# How a minibinder meets a Desulfovibrio anti-sigma factor antagonist

The starting design was a 93-residue minibinder that laid its helix, one strand and nearby loops against a mostly helical face of an anti-sigma factor antagonist from Desulfovibrio. The structures and binding effects described here, however plausible, were computed rather than measured.

Target sequence: MFTLLAESHNNVTVLRLTGDMLLPDVPDLNRQLEAYILAPGIRQVVLDLSQVEKVDASGLGVLVSASTKGRSQGRRLVLLTPAPPVEELLRRSEIEGFFPTFYSEEELKGYIPDTAE

Starting binder: MSDLDVDASEVVVDLSGELTVRPVDPDLGPPLHELRIGRDDPDNEVVITVHRDPDGDLVAVVRMAGPPLTAAEAKILARLALVSLEDELERER

Folding the sequences together gives this model.
């Protein structure tokens, strides 16, 4: 089970995910991420993973799928502050460098022009 | 570096570390494991199956409805399917 809160800033949407990214969560998570990444006028989706409690390979697979769909439309999926279980799974899966990843709002602000102030 | 874009909806990844972009071999037999994403929408589904090829090596078949995969995307999905299999085997002991 998870909660996804969206904040729109021009052509950037920040999604704040709280809870789990496990196999039972995949259908709903996949549907919501696809909707945001393919929304008209969006250039980037920033996914805040700082409040993720649990994650498995299915959950990360959803992120790869969303990234692929976004890329085909000229859009990017960027990670913000992945929680320890997310970082561990990224490392174990050898995919740490696949996603653009930022570890603070300040770092992200210099990369994306209108994120949080 | 042969990190080329893979313009196919279905690719084979050699899990020994090198991406092999080739058609799916019909002789692979049933999969050992499956990782499926987007089950409720077949036009957006991603399916990765892990097989043992005739030489006894592990390979992953990555199928994605929708946009073609890059080599990097295919490799990553294949690695996630392997991690999923490893987790399942650990739960079974």
């Amino acid at each position: 089970m998870f909660t996804l809160l969206a904040e729109s800033h021009n052509n950037v949407t920040v999604l704040r995910l709280t809870g789990d990214m496990l196999l039972p969560d995949v259908p709903d998570l996949n549907r919501q991420l696809e909707a945001y990444i393919l929304a008209p006028g969006i250039r980037q989706v920033v996914l805040d993973l700082s409040q993720v409690e649990k994650v498995d390979a299915s959950g990360l697979g959803v992120l790869v799928s969303a990234s692929t769909k976004g890329r085909s439309q000229g859009r990017r999926l960027v990670l913000l502050t992945p929680a320890p279980p997310v970082e561990e799974l990224l490392r174990r899966s050898e995919i740490e460098g696949f996603f653009p990843t930022f570890y603070s709002e300040e770092e992200l602000k210099g990369y994306i022009p209108d994120t949080a102030e | 570096m042969s990190d080329l874009d893979v313009d196919a909806s279905e690719v084979v990844v050699d899990l020994s570390g090198e991406l092999t972009v080739r058609p799916v071999d019909p002789d692979l037999g049933p999969p050992l494991h499956e990782l499926r994403i987007g089950r409720d929408d077949p036009d957006n589904e991603v399916v990765i199956t892990v097989h043992r090829d005739p030489d006894g090596d592990l390979v992953a078949v990555v199928r994605m409805a929708g946009p073609p995969l890059t080599a990097a995307e295919a490799k990553i999905l294949a690695r996630l399917a392997l991690v999923s299999l490893e987790d399942e085997l650990e739960r079974e002991r």

In the middle, the binder's helix set Ile76, Leu77 and Leu80 on a nonpolar patch formed by the target's Ala57, Leu60, Val64, Ile95 and Phe98. Around it, binder Glu73, Arg79 and Asp87 made salt bridges with target Arg71, Glu94 and Arg92, respectively. Each mutant was built from, and compared with, the best design so far, called the parent.

## The central helix and nearby loops

In the M64Y, L69Q and I76K mutant, the binder's predicted hold on the target was far weaker. Binder Met64 had rested on target Thr68 and Lys69, Leu69 had grazed the surface, and Ile76 had covered target Val64, Ile95 and Phe98. The mutant could not be placed reliably. Burying lysine's charge in that nonpolar patch seemed the likeliest problem, though the two loop swaps may have contributed.

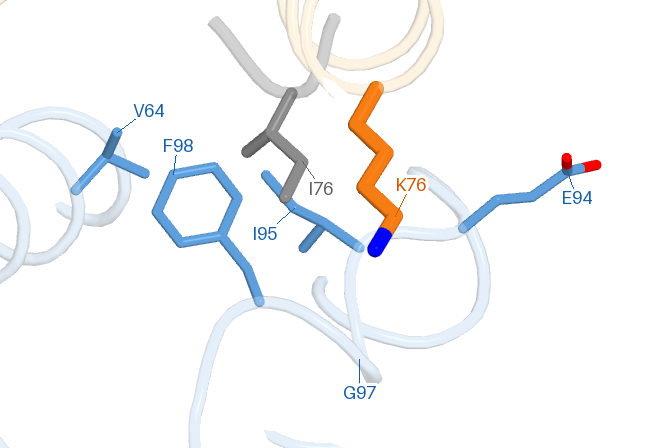
I76K near target Val64, Ile95 and Phe98, with the old side chain gray, the new one orange and target residues blue. Only one of the repeated predictions is pictured each time, with dashes for its possible hydrogen bonds; a bond that most other predictions lack is treated as absent in the text.

Given V6F and L77F, the mutant was expected to bind about as well as the parent, and it was not kept. Binder position 6 lay in a loop without lasting contact. On the helix, Phe77 retained leucine's contact with target Val64 and also reached Ser65, with no evident net benefit.

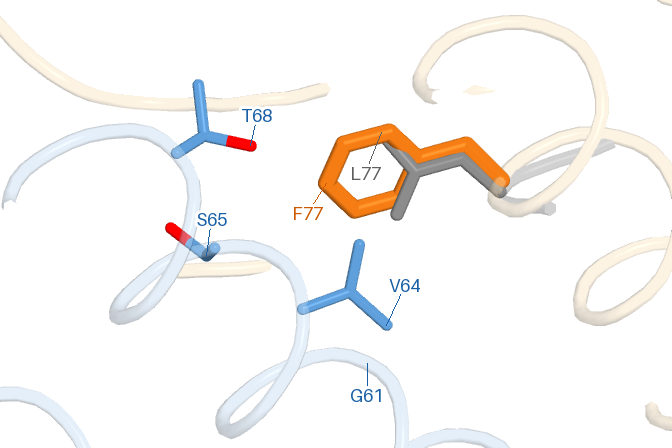
L77F beside target Gly61, Val64, Ser65 and Thr68.

With P67V and L77F present, the modelled hold tightened, and this mutant became the parent. Binder Pro67 had pressed against target Thr68, Lys69 and Ser72, whereas valine only brushed them. Binder Phe77 again reached target Ser65, as did Met64. Since L77F had not helped alongside V6F, the gain plausibly involved the loop resettling without its proline, alone or together with the new ring.

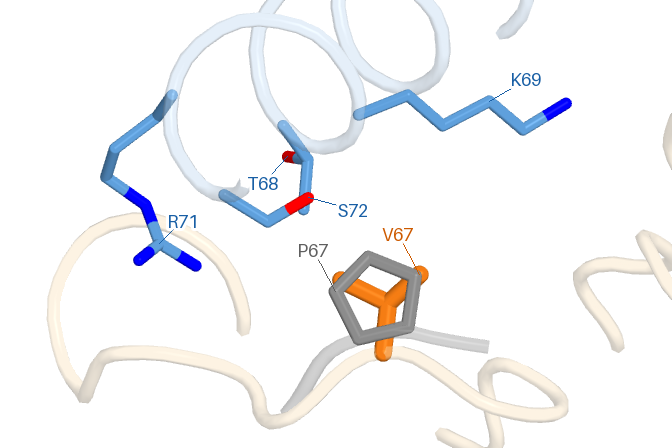
P67V near target Thr68, Lys69, Arg71 and Ser72.

## The polar rim

Carrying R39D and L85Y, the binder was predicted to bind more readily, and both swaps were kept. In a binder loop, Arg39 had hardly reached target Leu23, while Asp39 lay against target Pro27 and hydrogen-bonded to Asn30, despite the like charge of Glu34 nearby. Binder Asp41 also ceased to sit close to that glutamate. Helix position 85 made no lasting contact either way, so the loop offered the more direct explanation, though neither swap was tested alone.

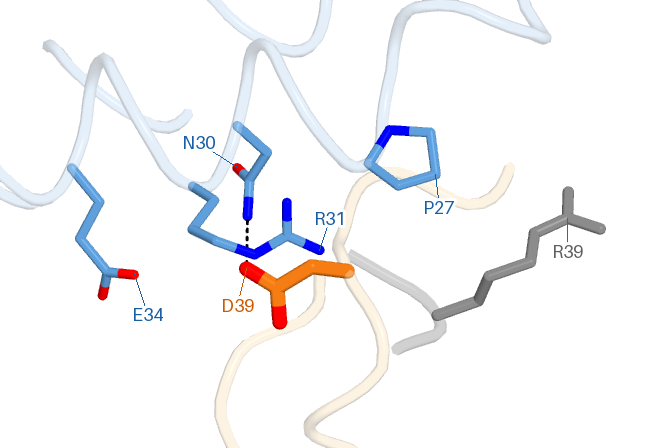
R39D near target Pro27, Asn30, Arg31 and Glu34, with the old binder laid onto the new pose.

In the N44K and E73K mutant, the computed hold was far weaker. Binder Lys44 traded a hydrogen bond with target Glu34 for a salt bridge. Binder Glu73, however, had paired with target Arg71, hydrogen-bonded to Thr68 and touched Phe98. Lysine lost these and put a positive charge beside the arginine, which also lost its contacts with binder Pro68 and Thr70. The charge reversal probably outweighed the new bridge.

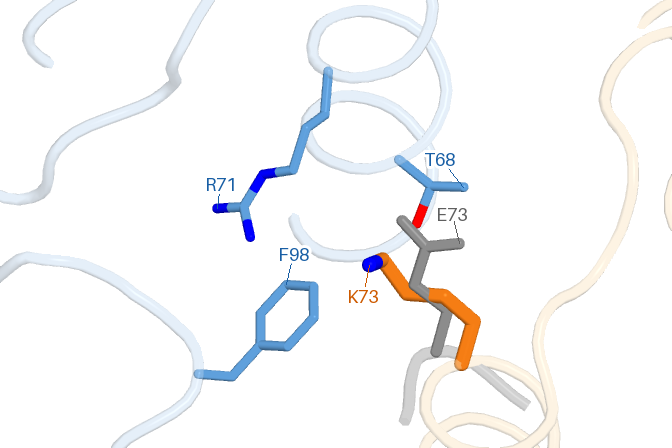
E73K beside target Thr68, Arg71 and Phe98.

Given L69S and R79S, the mutant was expected to fall short of the parent in binding. Binder Arg79 had lain along target Glu94 and Ile95, forming a salt bridge with the glutamate, and short, neutral serine could replace neither role. Position 69 stayed marginal, but binder Met64 and Thr70 lost their packing, so both helix and loop may have paid a price.

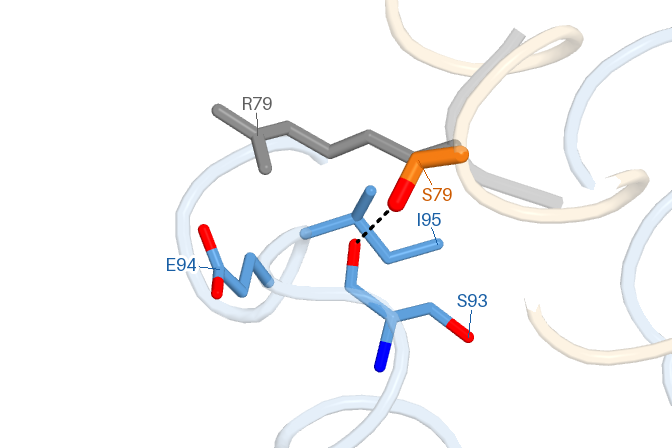
R79S near target Ser93, Glu94 and Ile95.

With I37M and D87Y present, the predicted hold loosened. On the binder's third strand, Ile37 had covered target Ser58, Gly61 and Val62, and methionine kept only the last two. On the helix, Tyr87 replaced the salt bridge to target Arg92 with packing and a hydrogen bond, while binder Glu86 took over the charge pairing. That compensation hinted that losing the branched isoleucine mattered more.

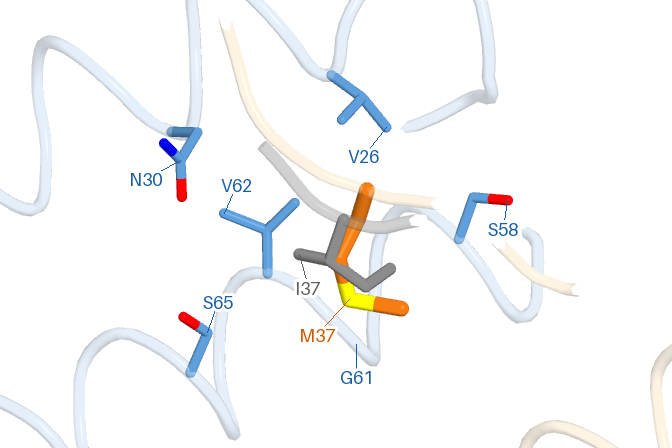
I37M among target residues including Ser58, Gly61 and Val62.

## The nonpolar patch and its surroundings

Carrying R36H and L80A, the binder was predicted to bind less readily. Strand position 36 only skimmed target Val26 with either side chain. Binder Leu80 had spanned target Leu60 and Ile95, but alanine reached only Leu60, probably leaving the patch underfilled. The hydrogen bond from binder Glu73 to target Thr68 also disappeared.

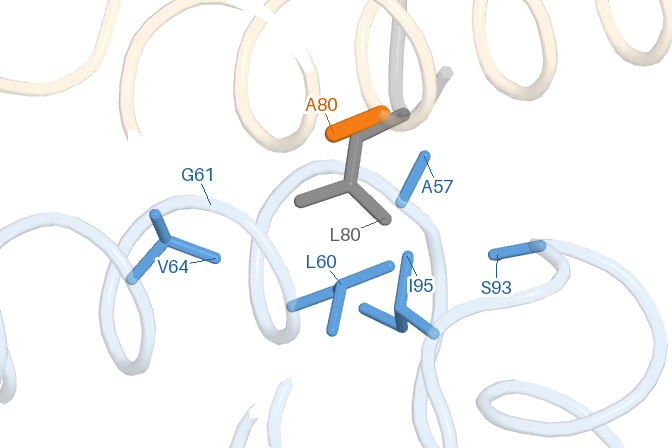
L80A facing target Ala57, Leu60, Val64 and Ile95.

In the I76V and F77M mutant, the modelled hold was essentially unchanged, and the parent stayed. Binder Val76 still met target Val64, Ile95 and Phe98, and Met77 still met target Val64 and Ser65. Both helix positions appeared to accept other nonpolar shapes.

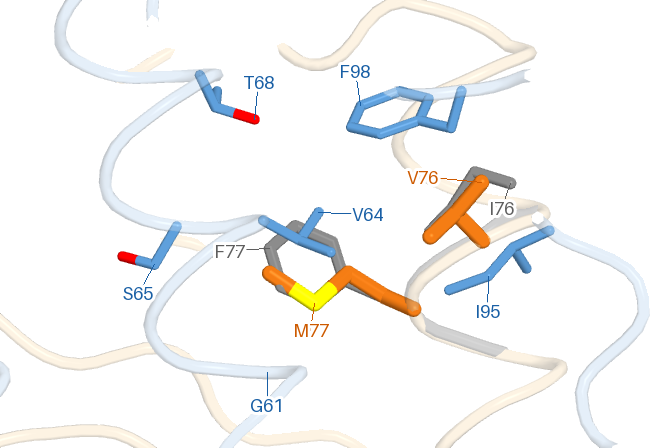
I76V and F77M against target Val64, Ser65, Ile95 and Phe98.

Given A65P and I76A, the mutant was expected to surpass the parent in binding, and it took the parent's place. Binder Ala76 kept target Val64 and Phe98 but gave up Ile95, while binder Leu80 gained target Ala57 and Glu73 lost its hydrogen bond to target Thr68. Pro65, like the alanine before it, made no lasting contact. A smaller side chain may have let the helix settle, or proline may have stiffened the loop, but the contacts did not decide it.

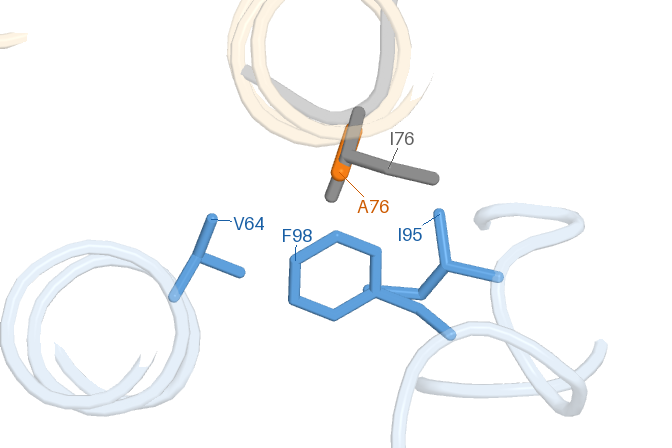
I76A beside target Val64, Ile95 and Phe98.

With D25R and S84A present, the predicted hold stayed about level, and neither swap was kept. Binder loop position 25 had no stable contact with either charge, and helix position 84 only grazed target Ala57 before and after.

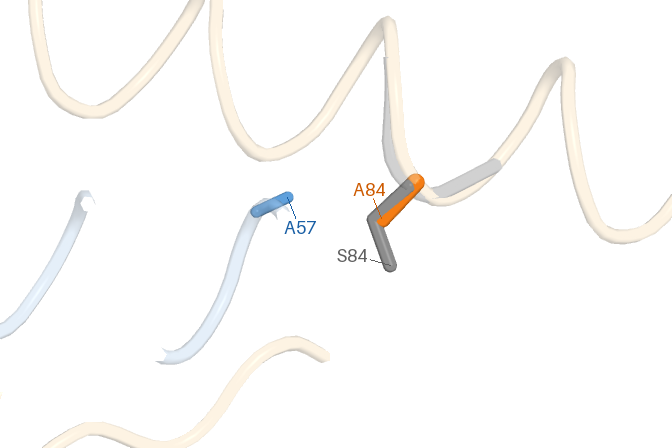
S84A near target Ala57.

Carrying P68I and A72V, the binder was predicted to bind much as before, so the parent remained. Binder position 68 hydrogen-bonded to target Arg71 through the backbone, which isoleucine preserved. On the helix, Val72 leaned on target Phe98 just as alanine had.

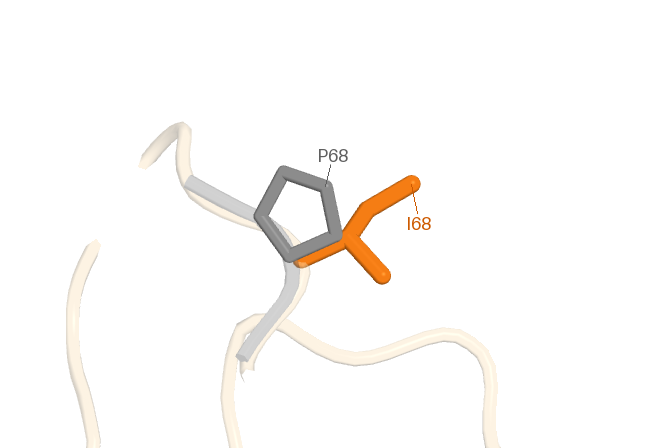
P68I, with no target residue close enough to be drawn.

In the A72M and D87G mutant, the computed hold was again about the same, and the parent stood. Binder Met72 kept the contact with target Phe98. Gly87 gave up the salt bridge to target Arg92, and binder Asp39 lost its hydrogen bond to target Asn30. Both links looked dispensable, as polar contacts competing with water often are.

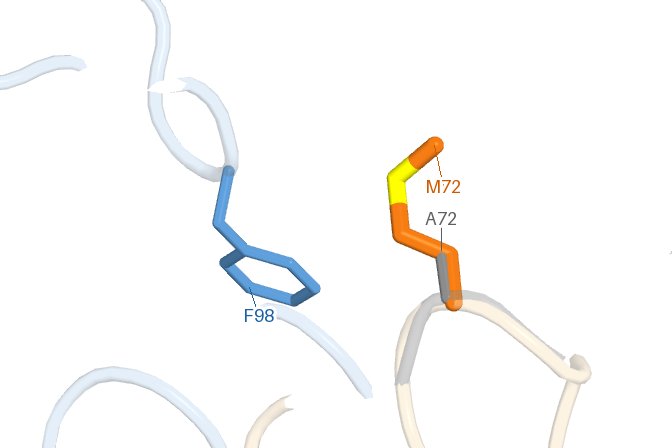
A72M beside target Phe98.

Given A72L and L80F, the mutant was expected to fall far short of the parent in binding. Binder Ala72 had touched target Phe98, and Leu80 had fitted among target Ala57, Leu60 and Ile95. No trustworthy arrangement emerged for the mutant. Because position 72 had tolerated valine and methionine, crowding by the rigid ring at 80 was the likelier cause.

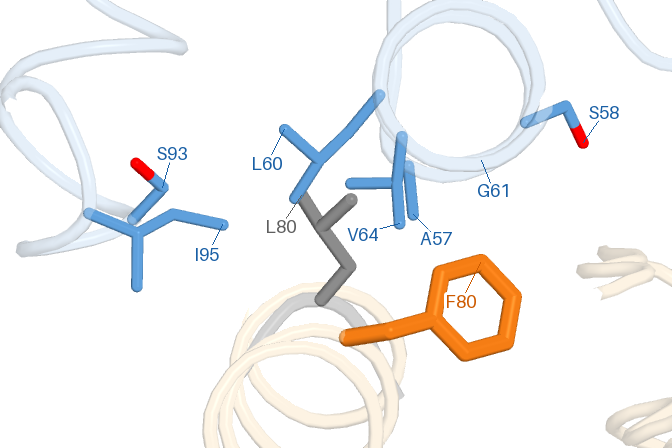
L80F among target Ala57, Leu60, Gly61, Val64 and Ile95.

## The loop by the target's Arg71, and the helix face

With D7E, P26E and P68Q present, the predicted hold tightened, and all three swaps were carried forward. Binder loop positions 7 and 26 had no lasting contact before or after, and Gln68 kept the backbone hydrogen bond to target Arg71. The only addition was binder Met64 regaining target Ser65, so the contacts left the gain largely unexplained.

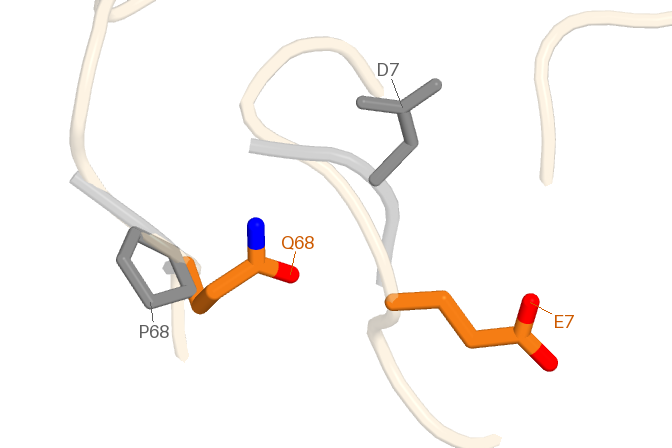
P68Q and D7E, with no target residue near enough to be drawn.

Carrying V46H and L69K, the binder was predicted to bind less readily. His46, on the fourth strand, grazed target Lys69 as well as the Ser65 that valine had skimmed. The binder's Lys69, like leucine, only brushed target Thr68 and Arg71. Elsewhere, binder Met64 lost target Thr68 and Lys69, and Ile37 lost target Val62. The swaps may have disturbed the support for those side chains, and added positive charge may have suited this basic edge poorly.

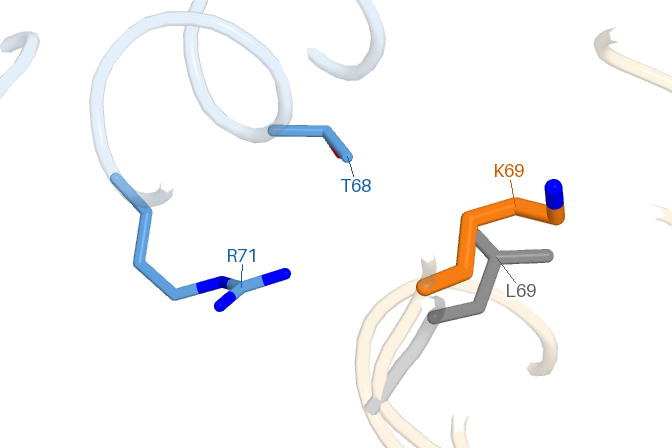
L69K near target Thr68 and Arg71.

In the F77Q and L80E mutant, the modelled hold was weaker. Binder Gln77 kept target Val64, lost Ser65 and hydrogen-bonded to the backbone of Gly61. Binder Glu80 kept target Ala57 and Leu60, lost Ile95 and hydrogen-bonded to Ser93. The new bonds probably could not repay the cost of stripping water from polar groups on a nonpolar surface.

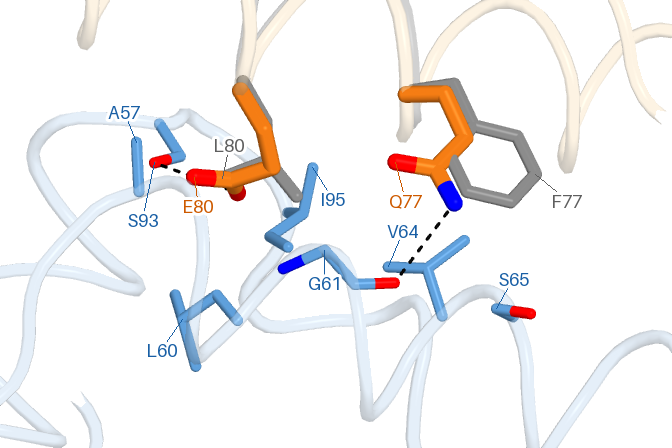
L80E and F77Q facing target Ala57, Leu60, Gly61, Val64, Ser93 and Ile95.

## The whole interface

The best design overall was the D7E, P26E and P68Q mutant, which had inherited R39D, A65P, P67V, I76A, L77F and L85Y. Its predicted binding was far better than the starting design's, and its interface was modelled with confidence.

Final binder: MSDLDVEASEVVVDLSGELTVRPVDEDLGPPLHELRIGDDDPDNEVVITVHRDPDGDLVAVVRMPGVQLTAAEAKAFARLALVSYEDELERER

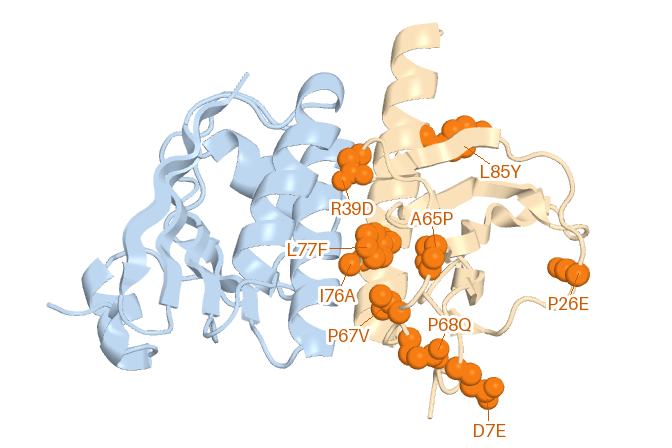
The final complex, with the target pale blue, the binder pale orange and side chains that differ from the start as orange spheres.

Because swaps always came in groups, the preferences of single positions remained inferences. At the centre, the predictions favored a nonpolar helix face on the binder: leucine at 80 against target Ala57, Leu60 and Ile95, phenylalanine or methionine at 77, and a compact nonpolar residue at 76, where alanine sufficed. Binder Ile37 and Met64 extended that packing along the target's helix.

At the rim, they favored binder Glu73 opposite target Arg71, binder Arg79 opposite target Glu94, and aspartate over arginine at 39. Binder positions 68, 72 and 87 allowed more variety. The things to avoid were shrinking, enlarging or charging Leu80, placing lysine at 73 or 76, and trading central nonpolar packing for hydrogen bonds. Polar replacements for binder Leu69 also deserved caution, since every mutant carrying one was predicted to bind more weakly.